What a DUF1934 domain-containing protein asks of a nanobody

The target is a DUF1934 domain-containing protein from Eubacteriales, and the binder is a nanobody, numbered sequentially along the chain shown.

Target sequence: MHLKKKTKFYYQSVIVHEDDRISSHFEAEGSRETKNNSEIWTVESSEHGQMRFYLEKDEVHLYHDKSHLKLRRDQRIPVAYQTAYGILDLESELVQYAWDDQRLKLAYRLYDRKTLISKVYLTLVLR
Starting nanobody: DVQLVESGGGLVQPGGSLRLSCAASESSISFYDMAWYRQGPGEQRELVAVIYYFGRTNYADSVKGRFTISRDNAKNMVYLLMSNLRPEDTAVYYCNRDGRPPWGQGTQVTVSS

A model of the two together, with the target as the first chain:
């Protein structure tokens, strides 16, 4: 069964690295789509590009530009992290993950080998 | 918008050393990946060295072992220490943030006897 609906999003994120943090927030158009028991939220921003979230039971796949970030609940897994200067072999860990008809909340960590390099807190709110 | 100003270039003999500086202003570099590119006479701009926001570095094969990129986030600075310079390192060197504009005017490095 395939349903797709135009949706407005409020995006908010906080990225923490050591003692430093940076916040980002914006409103954007997009869509919400249910396809083959998969929930897909697409955020369209002229400034930040397209972000696509595949929301599964214990995994989230985030596509942004050419990057694919795979997040699995309570597991540290390898990811091929795309940067402007090449691809890095990092690991991700999905720490908090919940969504409903009104919002998505994610908390995840990125590691370079054994070293925690960032914590990311991300919220999408449907408006 | 970030502004990037390169300095430290000059004329040097083969085997010599130079330290390039990139001063960033109007915006912090702390959460950004930074890089040095170079462009030789009649050549395309090429990536030379990268330093990611968390400190990992990567280098073009042609400069590996001879060049060292570093950053000082508190001073909003990026550096390129170039050792054992060769004539083929002659180029205009550009600092870059996150693989996109703006580009500065660069700093000329000339390696010649």
């Amino acid at each position: 069964m395939h349903l797709k609906k135009k949706t407005k999003f409020y995006y908010q994120s906080v990225i923490v690295h050591e003692d430093d943090r940076i916040s980002s927030h914006f409103e954007a158009e997009g869509s919400r789509e249910t396809k083959n028991n998969s929930e897909i939220w697409t955020v369209e921003s002229s400034e930040h590009g397209q972000m696509r979230f595949y929301l599964e039971k214990d995994e989230v796949h985030l596509y942004h530009d050419k990057s694919h970030l795979k997040l699995r609940r309570d597991q540290r897994i390898p990811v091929a992290y795309q940067t402007a200067y090449g691809i890095l072999d990092l690991e991700s860990e999905l720490v908090q993950y919940a969504w409903d008809d009104q919002r998505l909340k994610l908390a995840y960590r990125l590691y370079d080998r054994k070293t925690l390099i960032s914590k990311v807190y991300l919220t999408l709110v449907l408006r | 918008d970030v502004q990037l100003v390169e300095s430290g270039g000059g004329l040097v003999q083969p085997g010599g050393s130079l330290r390039l500086s990139c001063a960033a202003s109007e915006s912090s570099i702390s959460f950004y990946d930074m890089a040095w590119y170079r462009q030789g006479p009649g050549e395309q701009r090429e990536l030379v060295a990268v330093i990611y926001y968390f400190g990992r570095t990567n280098y073009a094969d042609s400069v590996k072992g001879r060049f060292t990129i570093s950053r000082d986030n508190a001073k909003n600075m990026v550096y390129l220490l170039m050792s054992n310079l060769r004539p083929e390192d002659t180029a205009v060197y550009y600092c870059n943030r996150d693989g996109r504009p703006p580009w500065g005017q660069g700093t000329q490095v000339t390696v010649s006897s």

Every structure and every outcome described here comes from a model's prediction; nothing has been measured at the bench.

The first variant changes the starting design, which serves as the first parent sequence, with Tyr52→Phe in CDR2 and Gly99→Glu in CDR3. If these edits are made, binding to the target is predicted to be poorer. In the parent, Tyr52 packs on target Thr83 and Leu88, and Phe52 keeps both while adding target Tyr85. Glu99 keeps the backbone hydrogen bond to Tyr85 and also packs on it. The loss is next door: binder Asn96 gives up both its hydrogen bonds to Tyr85. That may be what costs the variant, though the pair cannot be separated.

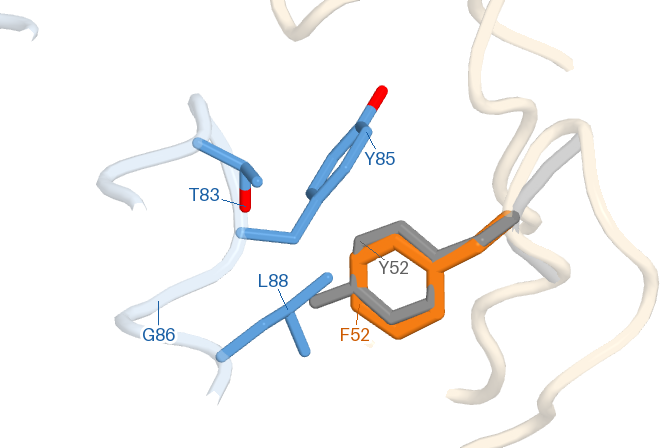
Close-up of Tyr52→Phe near target Thr83, Tyr85, Gly86 and Leu88, with the old side chain in gray, the new one in orange and the target's residues in blue. Only one of the repeated predictions is pictured each time, with dashes for its possible hydrogen bonds; the text counts only contacts that most of the models share.

The second variant, again built on the starting design, carries Phe31→Gly in CDR1 and Gly99→Asn in CDR3. Relative to the parent sequence, the two edits are predicted to make the interaction neither stronger nor weaker. Phe31 packs on target Ile15, His17, Asp20, Arg21 and Ile22; Gly31, with no side chain, only grazes Ile22. Asn99 keeps the backbone hydrogen bond to Tyr85, packs on Ala84 and Tyr85, and adds a side-chain hydrogen bond to the backbone of Ala84. Perhaps the gain at 99 offsets the loss at 31. The parent stays as it was.

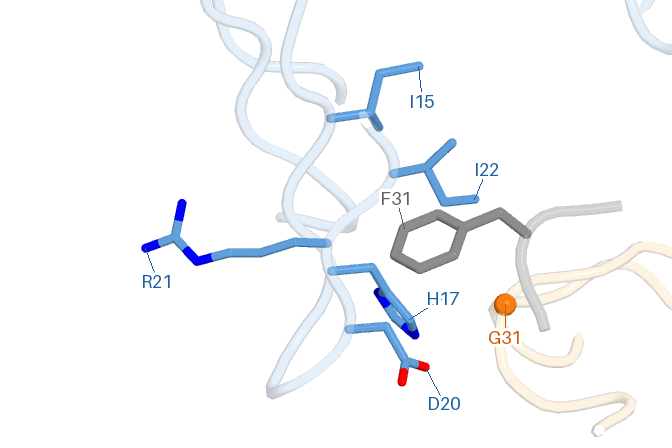
Close-up of Phe31→Gly near target Ile15, His17, Asp20, Arg21 and Ile22.

The third variant pairs Tyr53→Trp in CDR2 with Gly99→Pro in CDR3. The predicted annotation for this pair is affinity-neutral. Tyr53 packs on target His17 and hydrogen-bonds to Ser118. Trp53 gives up that hydrogen bond but packs on His17, Ile117 and Ser118. Pro99 loses the backbone hydrogen bond to Tyr85 and packs on Ala84 instead. Wider aromatic packing may be balancing the lost hydrogen bonds. The starting design remains the parent.

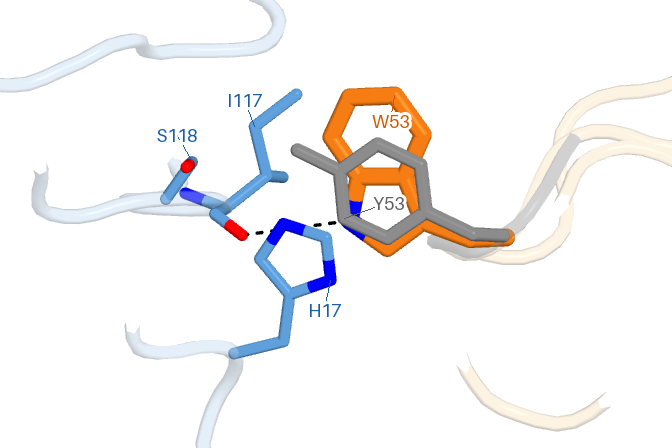
Close-up of Tyr53→Trp near target His17, Ile117 and Ser118.

The fourth variant makes Ala35→Asn, at the end of CDR1, and Gly99→Lys in CDR3. With these edits, the binder is predicted to bind the target far less tightly. Ala35 packs on target Tyr85, whereas Asn35 does no more than graze Ala84. Lys99 makes no lasting contact, so the backbone hydrogen bond to Tyr85 is gone too. The whole binder is also placed differently on the target. A polar side chain at 35 may suit the Tyr85 contact poorly, but the changed placement blurs any account by residue.

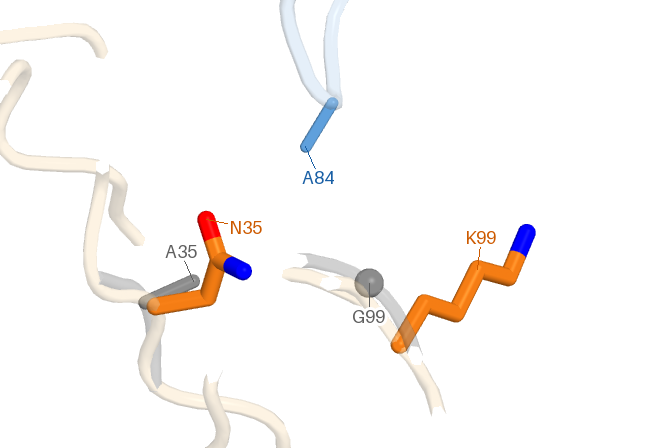
Close-up of Gly99→Lys and Ala35→Asn near target Ala84, with the old binder laid onto the new pose.

The fifth variant, still made from the starting design, combines Tyr32→Phe in CDR1 with Arg56→Leu in CDR2. Where these edits are made, the binder's predicted affinity climbs. Tyr32 has no lasting contact in the parent, but Phe32 packs on target His48 and His64. Arg56 forms a salt bridge with Asp112 while sitting close to the like-charged Arg113; Leu56 packs on Leu88 and Ile117 instead. The binder shifts on the target, and Phe31 leaves Ile15, His17 and Asp20 for Tyr11 and Ser24. Greater hydrophobic contact is a plausible reason, shared between the edits. This variant becomes the parent sequence.

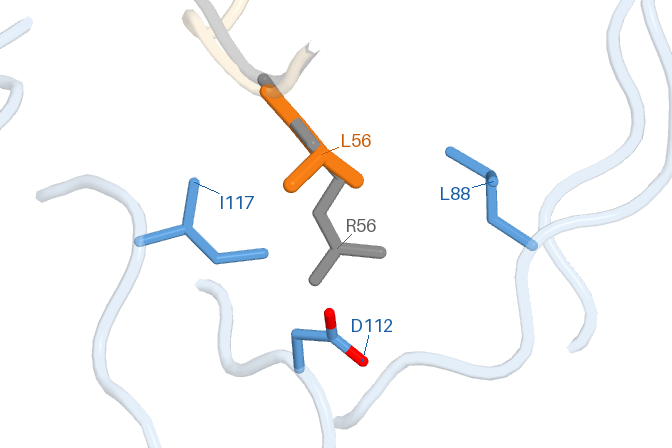
Close-up of Arg56→Leu near target Leu88, Asp112 and Ile117, with the old binder laid onto the new pose.

The sixth variant brings Phe31→Tyr in CDR1 and Gly99→Ala in CDR3 into that new parent. If both are made, binding is predicted to be much poorer. Phe31 now packs on target Tyr11, Ser24, Phe26, His48 and Met51, and its backbone hydrogen-bonds to His64. Tyr31 keeps only Ser24. Ala99 retains the backbone hydrogen bond to Tyr85 and packs on Ala84 and Tyr85, while Phe54 loses its backbone hydrogen bond to Ser118. Tyrosine's added hydroxyl may fit badly among the greasy residues around position 31. The parent is unchanged.

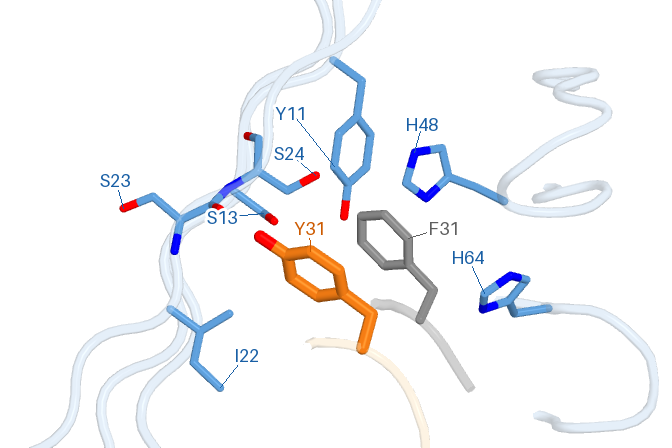
Close-up of Phe31→Tyr near target Tyr11, Ser13, Ile22, Ser23, Ser24, His48 and His64.

The seventh variant places two edits in CDR2, Tyr53→His and Gly55→Asp. Relative to the parent sequence, they are predicted to make the interaction weaker. Tyr53 packs on target Ile15, while His53 makes only glancing contact with Ile15, His17, Ile22 and Tyr81. Gly55 offers a backbone hydrogen bond to His17; Asp55 packs on His17 and hydrogen-bonds to it through its side chain, but lies close to Asp20. Repulsion between those two acids is one possible cost. The parent carries on.

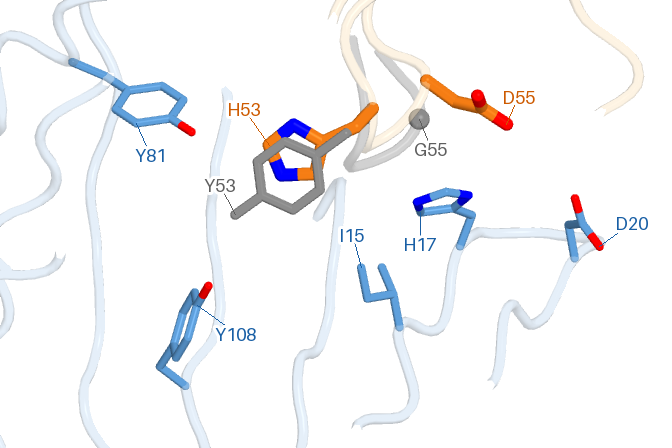
Close-up of Tyr53→His and Gly55→Asp near target Ile15, His17, Asp20, Tyr81 and Tyr108.

The eighth variant carries Met34→Val in CDR1 and Asp98→Met in CDR3. The predicted annotation is strongly affinity-reducing. In the parent, Met34 just reaches target Tyr85, and Asp98 makes a backbone hydrogen bond to Tyr85 despite sitting near the like-charged Asp65. For the variant, the model does not settle on a trustworthy placement, so there are no new contacts to read. Removing a charge near Asp65 might sound helpful, yet nothing here shows why the pair fails. The parent stays in place.

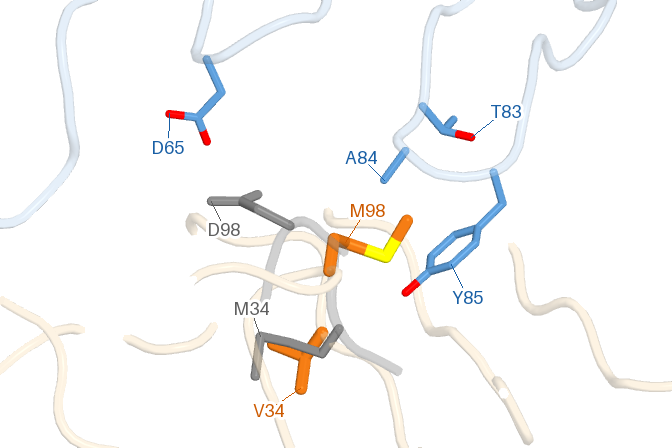
Close-up of Asp98→Met and Met34→Val near target Asp65, Thr83, Ala84 and Tyr85.

The ninth variant joins Asp33→Tyr in CDR1 to Phe54→Leu in CDR2. With these edits, the binder is predicted to bind the target far less tightly. Asp33 packs on target Tyr85. Phe54 packs on Tyr81, Leu90, Leu110 and Ile117, and its backbone hydrogen-bonds to Ser118. Again the variant has no reliable modelled placement. Leucine is hydrophobic but smaller than phenylalanine and not aromatic, so it may fill this patch less well; the bulky Tyr33 could equally be to blame. The parent is kept.

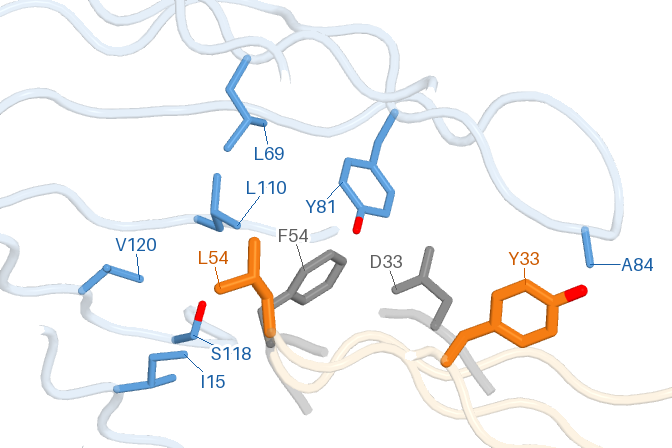
Close-up of Phe54→Leu and Asp33→Tyr near target Ile15, Leu69, Tyr81, Ala84, Leu110, Ser118 and Val120.

The tenth variant makes Ser27→Lys in CDR1 and Tyr52→Thr in CDR2. Where these edits are made, the binder's predicted affinity slips. Ser27's side chain hydrogen-bonds to the backbone of target Glu47, and Lys27's does the same with Ser46. Tyr52 packs on Thr83 and Leu88, but Thr52 packs on Tyr81 alone. Asp33 stops packing on Tyr85 and Gly55 loses its backbone hydrogen bond to His17, despite a few small gains elsewhere. The smaller, non-aromatic side chain at 52 is a likely contributor. The parent does not change.

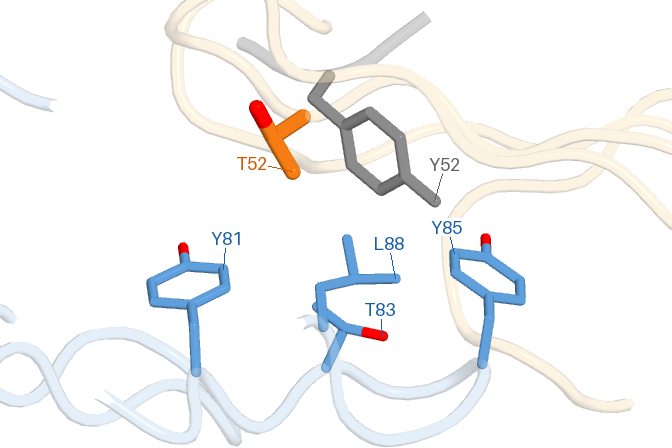
Close-up of Tyr52→Thr near target Tyr81, Thr83, Tyr85 and Leu88.

The eleventh variant has Ser30→Thr in CDR1 and Gly99→Asn in CDR3. If these edits are made, binding is predicted to be better. Ser30 lightly touches target Ser24, and Thr30 adds only an equally light touch on His48. Asn99 changes more: it keeps the backbone hydrogen bond to Tyr85, packs on Ala84 and Tyr85, and hydrogen-bonds through its side chain to the backbone of Ala84. That polar side chain is the likelier source of the gain, though Thr30 may share in it. This variant becomes the parent sequence.

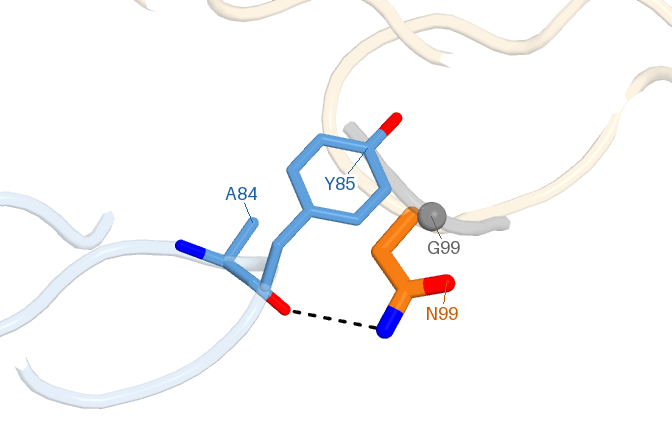
Close-up of Gly99→Asn near target Ala84 and Tyr85.

The twelfth variant puts Tyr52→Lys and Phe54→Ser into CDR2 of the new parent. Relative to that parent, they are predicted to make the interaction much weaker. Tyr52 packs on target Thr83 and Leu88; Phe54 packs on Tyr81, Leu90, Leu110 and Ile117, with a backbone hydrogen bond to Ser118. The model gives the variant no dependable placement. Swapping two aromatic side chains for a charged one and a small polar one probably strips away hydrophobic contact. The parent remains.

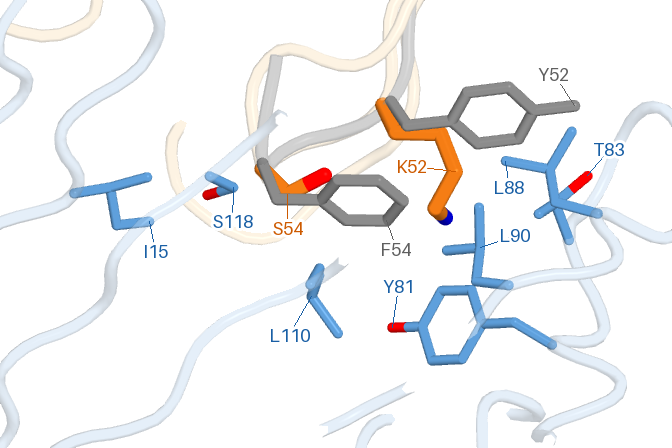
Close-up of Phe54→Ser and Tyr52→Lys near target Ile15, Tyr81, Thr83, Leu88, Leu90, Leu110 and Ser118.

The thirteenth variant alters CDR3 twice, with Asn96→Phe and Asn99→Lys. The predicted annotation is affinity-reducing. Asn96 hydrogen-bonds to target Tyr85 through both backbone and side chain; Phe96 keeps the backbone bond and packs on Tyr85, but loses the side-chain bond. Lys99 merely skims Ala84, giving up Asn99's hydrogen bonds and its packing on Tyr85. Asp33 gains a backbone hydrogen bond to Tyr85. The lost polar contacts probably outweigh that gain. The parent holds.

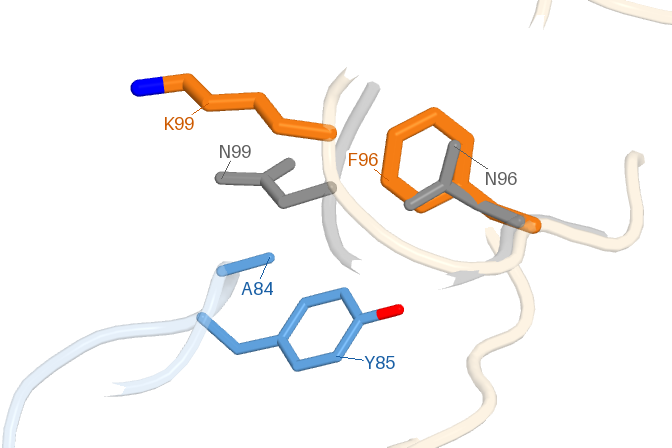
Close-up of Asn99→Lys and Asn96→Phe near target Ala84 and Tyr85.

The fourteenth variant makes two CDR1 edits, Thr30→Ser and Phe31→Leu. With them, the binder is predicted to bind the target just as tightly. Ser30 loses the light touch on target His48. Leu31 still packs on Tyr11 and His48 and keeps the backbone hydrogen bond to His64, but no longer packs on Ser24, Phe26 or Met51. The contacts alone would suggest some loss, so they do not explain this result. The parent is not replaced.

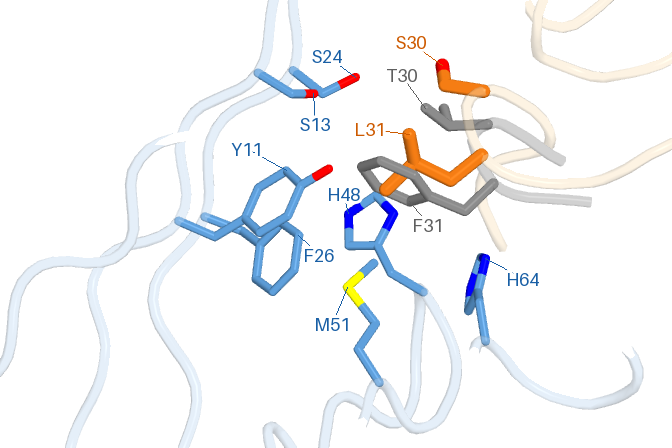
Close-up of Phe31→Leu and Thr30→Ser near target Tyr11, Ser13, Ser24, Phe26, His48, Met51 and His64.

The fifteenth variant combines Phe32→Leu in CDR1 with Phe54→Asp in CDR2. Where these edits are made, the binder's predicted affinity drops sharply. Phe32 packs on target His48 and His64, and Phe54 on Tyr81, Leu90, Leu110 and Ile117. No placement of the variant can be relied on. A negative charge among the hydrophobic residues that surround Phe54 is a plausible cause, although Leu32 may add to the damage. The parent is retained.

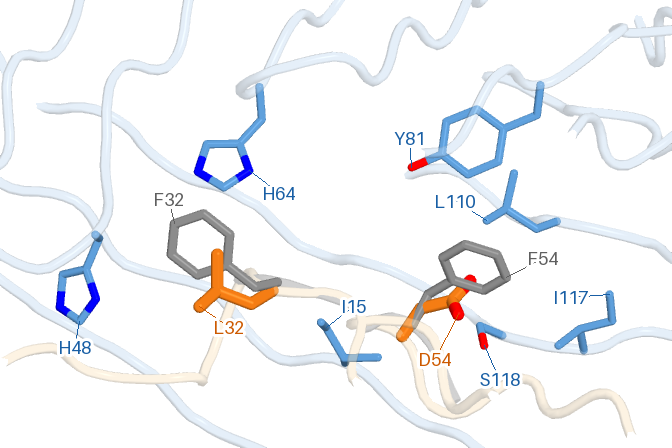
Close-up of Phe54→Asp and Phe32→Leu near target Ile15, His48, His64, Tyr81, Leu110, Ile117 and Ser118, with the variant laid onto the earlier design's pose.

The sixteenth variant holds Tyr53→Trp and Asn58→Lys, both in CDR2. If these edits are made, binding is predicted to be better. Tyr53 packs on target Ile15 alone, while Trp53 packs on Ile15, Leu110 and Val120 and hydrogen-bonds to Tyr81. Asn58 just brushes Leu88; Lys58 packs on it and forms a salt bridge with Asp112. Larger aromatic contact and a matched charge both offer sensible reasons, and the pair does not say which matters more. This variant becomes the parent sequence.

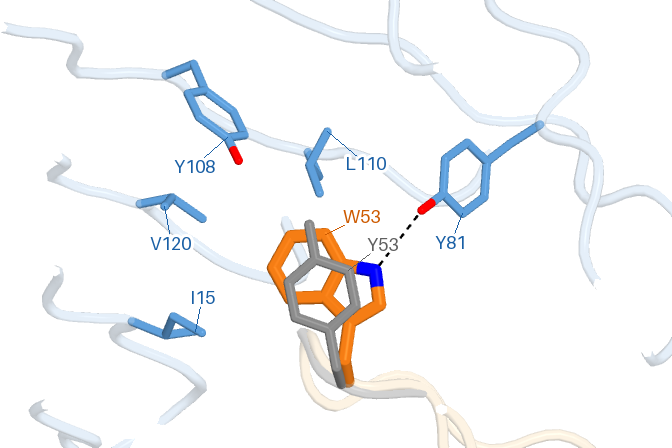
Close-up of Tyr53→Trp near target Ile15, Tyr81, Tyr108, Leu110 and Val120.

The seventeenth variant tries Phe31→Leu in CDR1 and Phe54→Tyr in CDR2 on this parent. Relative to it, they are predicted to make the interaction much weaker. Leu31 keeps most of Phe31's contacts, losing only target Ser24. Phe54 packs on Leu88, Leu90, Leu110 and Ile117, whereas Tyr54 packs on Tyr81 and Leu110. Trp53 also loses Val120 and its hydrogen bond to Tyr81. The added hydroxyl at 54 may sit poorly in this hydrophobic patch. The parent stands.

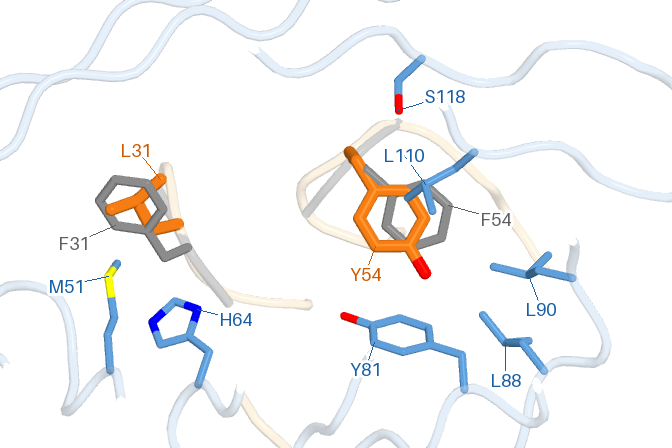
Close-up of Phe31→Leu and Phe54→Tyr near target Met51, His64, Tyr81, Leu88, Leu90, Leu110 and Ser118.

The eighteenth variant makes Gly55→Tyr and Thr57→Ala in CDR2. The predicted annotation is affinity-enhancing. Gly55 contributes a backbone hydrogen bond to target His17; Tyr55 replaces it with packing on Ile15, His17 and Ile22. Residue 57 has no lasting target contact before or after, so the aromatic side chain at 55 is the likelier reason. This variant becomes the parent sequence.

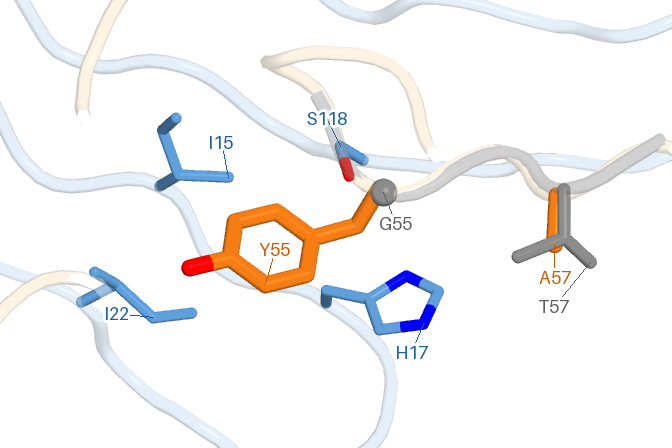
Close-up of Gly55→Tyr and Thr57→Ala near target Ile15, His17, Ile22 and Ser118.

This last variant is the best design overall, predicted to bind far better than the starting one.

Final nanobody: DVQLVESGGGLVQPGGSLRLSCAASESSITFFDMAWYRQGPGEQRELVAVIYWFYLAKYADSVKGRFTISRDNAKNMVYLLMSNLRPEDTAVYYCNRDNRPPWGQGTQVTVSS

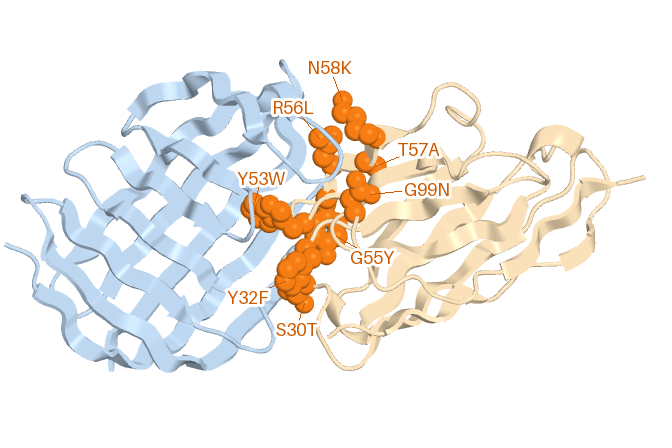
The whole final complex, with the target in pale blue, the binder in pale orange and the side chains that differ from the start as orange spheres.

Taken together, the predictions favor a binder that covers the target's hydrophobic strand surface with aromatic side chains and surrounds Tyr85 with close packing and hydrogen bonds. In CDR2, position 54 wants phenylalanine: Leu, Ser, Asp and Tyr each appear in a pair that fares far worse. Tyr52 is best left alone, since Phe, Thr and Lys all come in losing pairs. Trp53 and Tyr55 extend the aromatic surface, Leu56 adds hydrophobic contact, and Lys58 answers the target's Asp112. An acid at 55, near Asp20, is best avoided.

In CDR1, Phe31 and Phe32 suit the region around Tyr11, Phe26, His48 and His64. Leucine at 31 is tolerated in one pair but not in another, and tyrosine there accompanies a large loss. Small Ala35 fits against Tyr85. In CDR3, Asn96 and Asn99 supply hydrogen bonds to Tyr85 and Ala84, while lysine at 99 appears only in losing pairs. Because every variant carries two edits, these preferences are best treated as well-grounded guesses, to be tested one position at a time.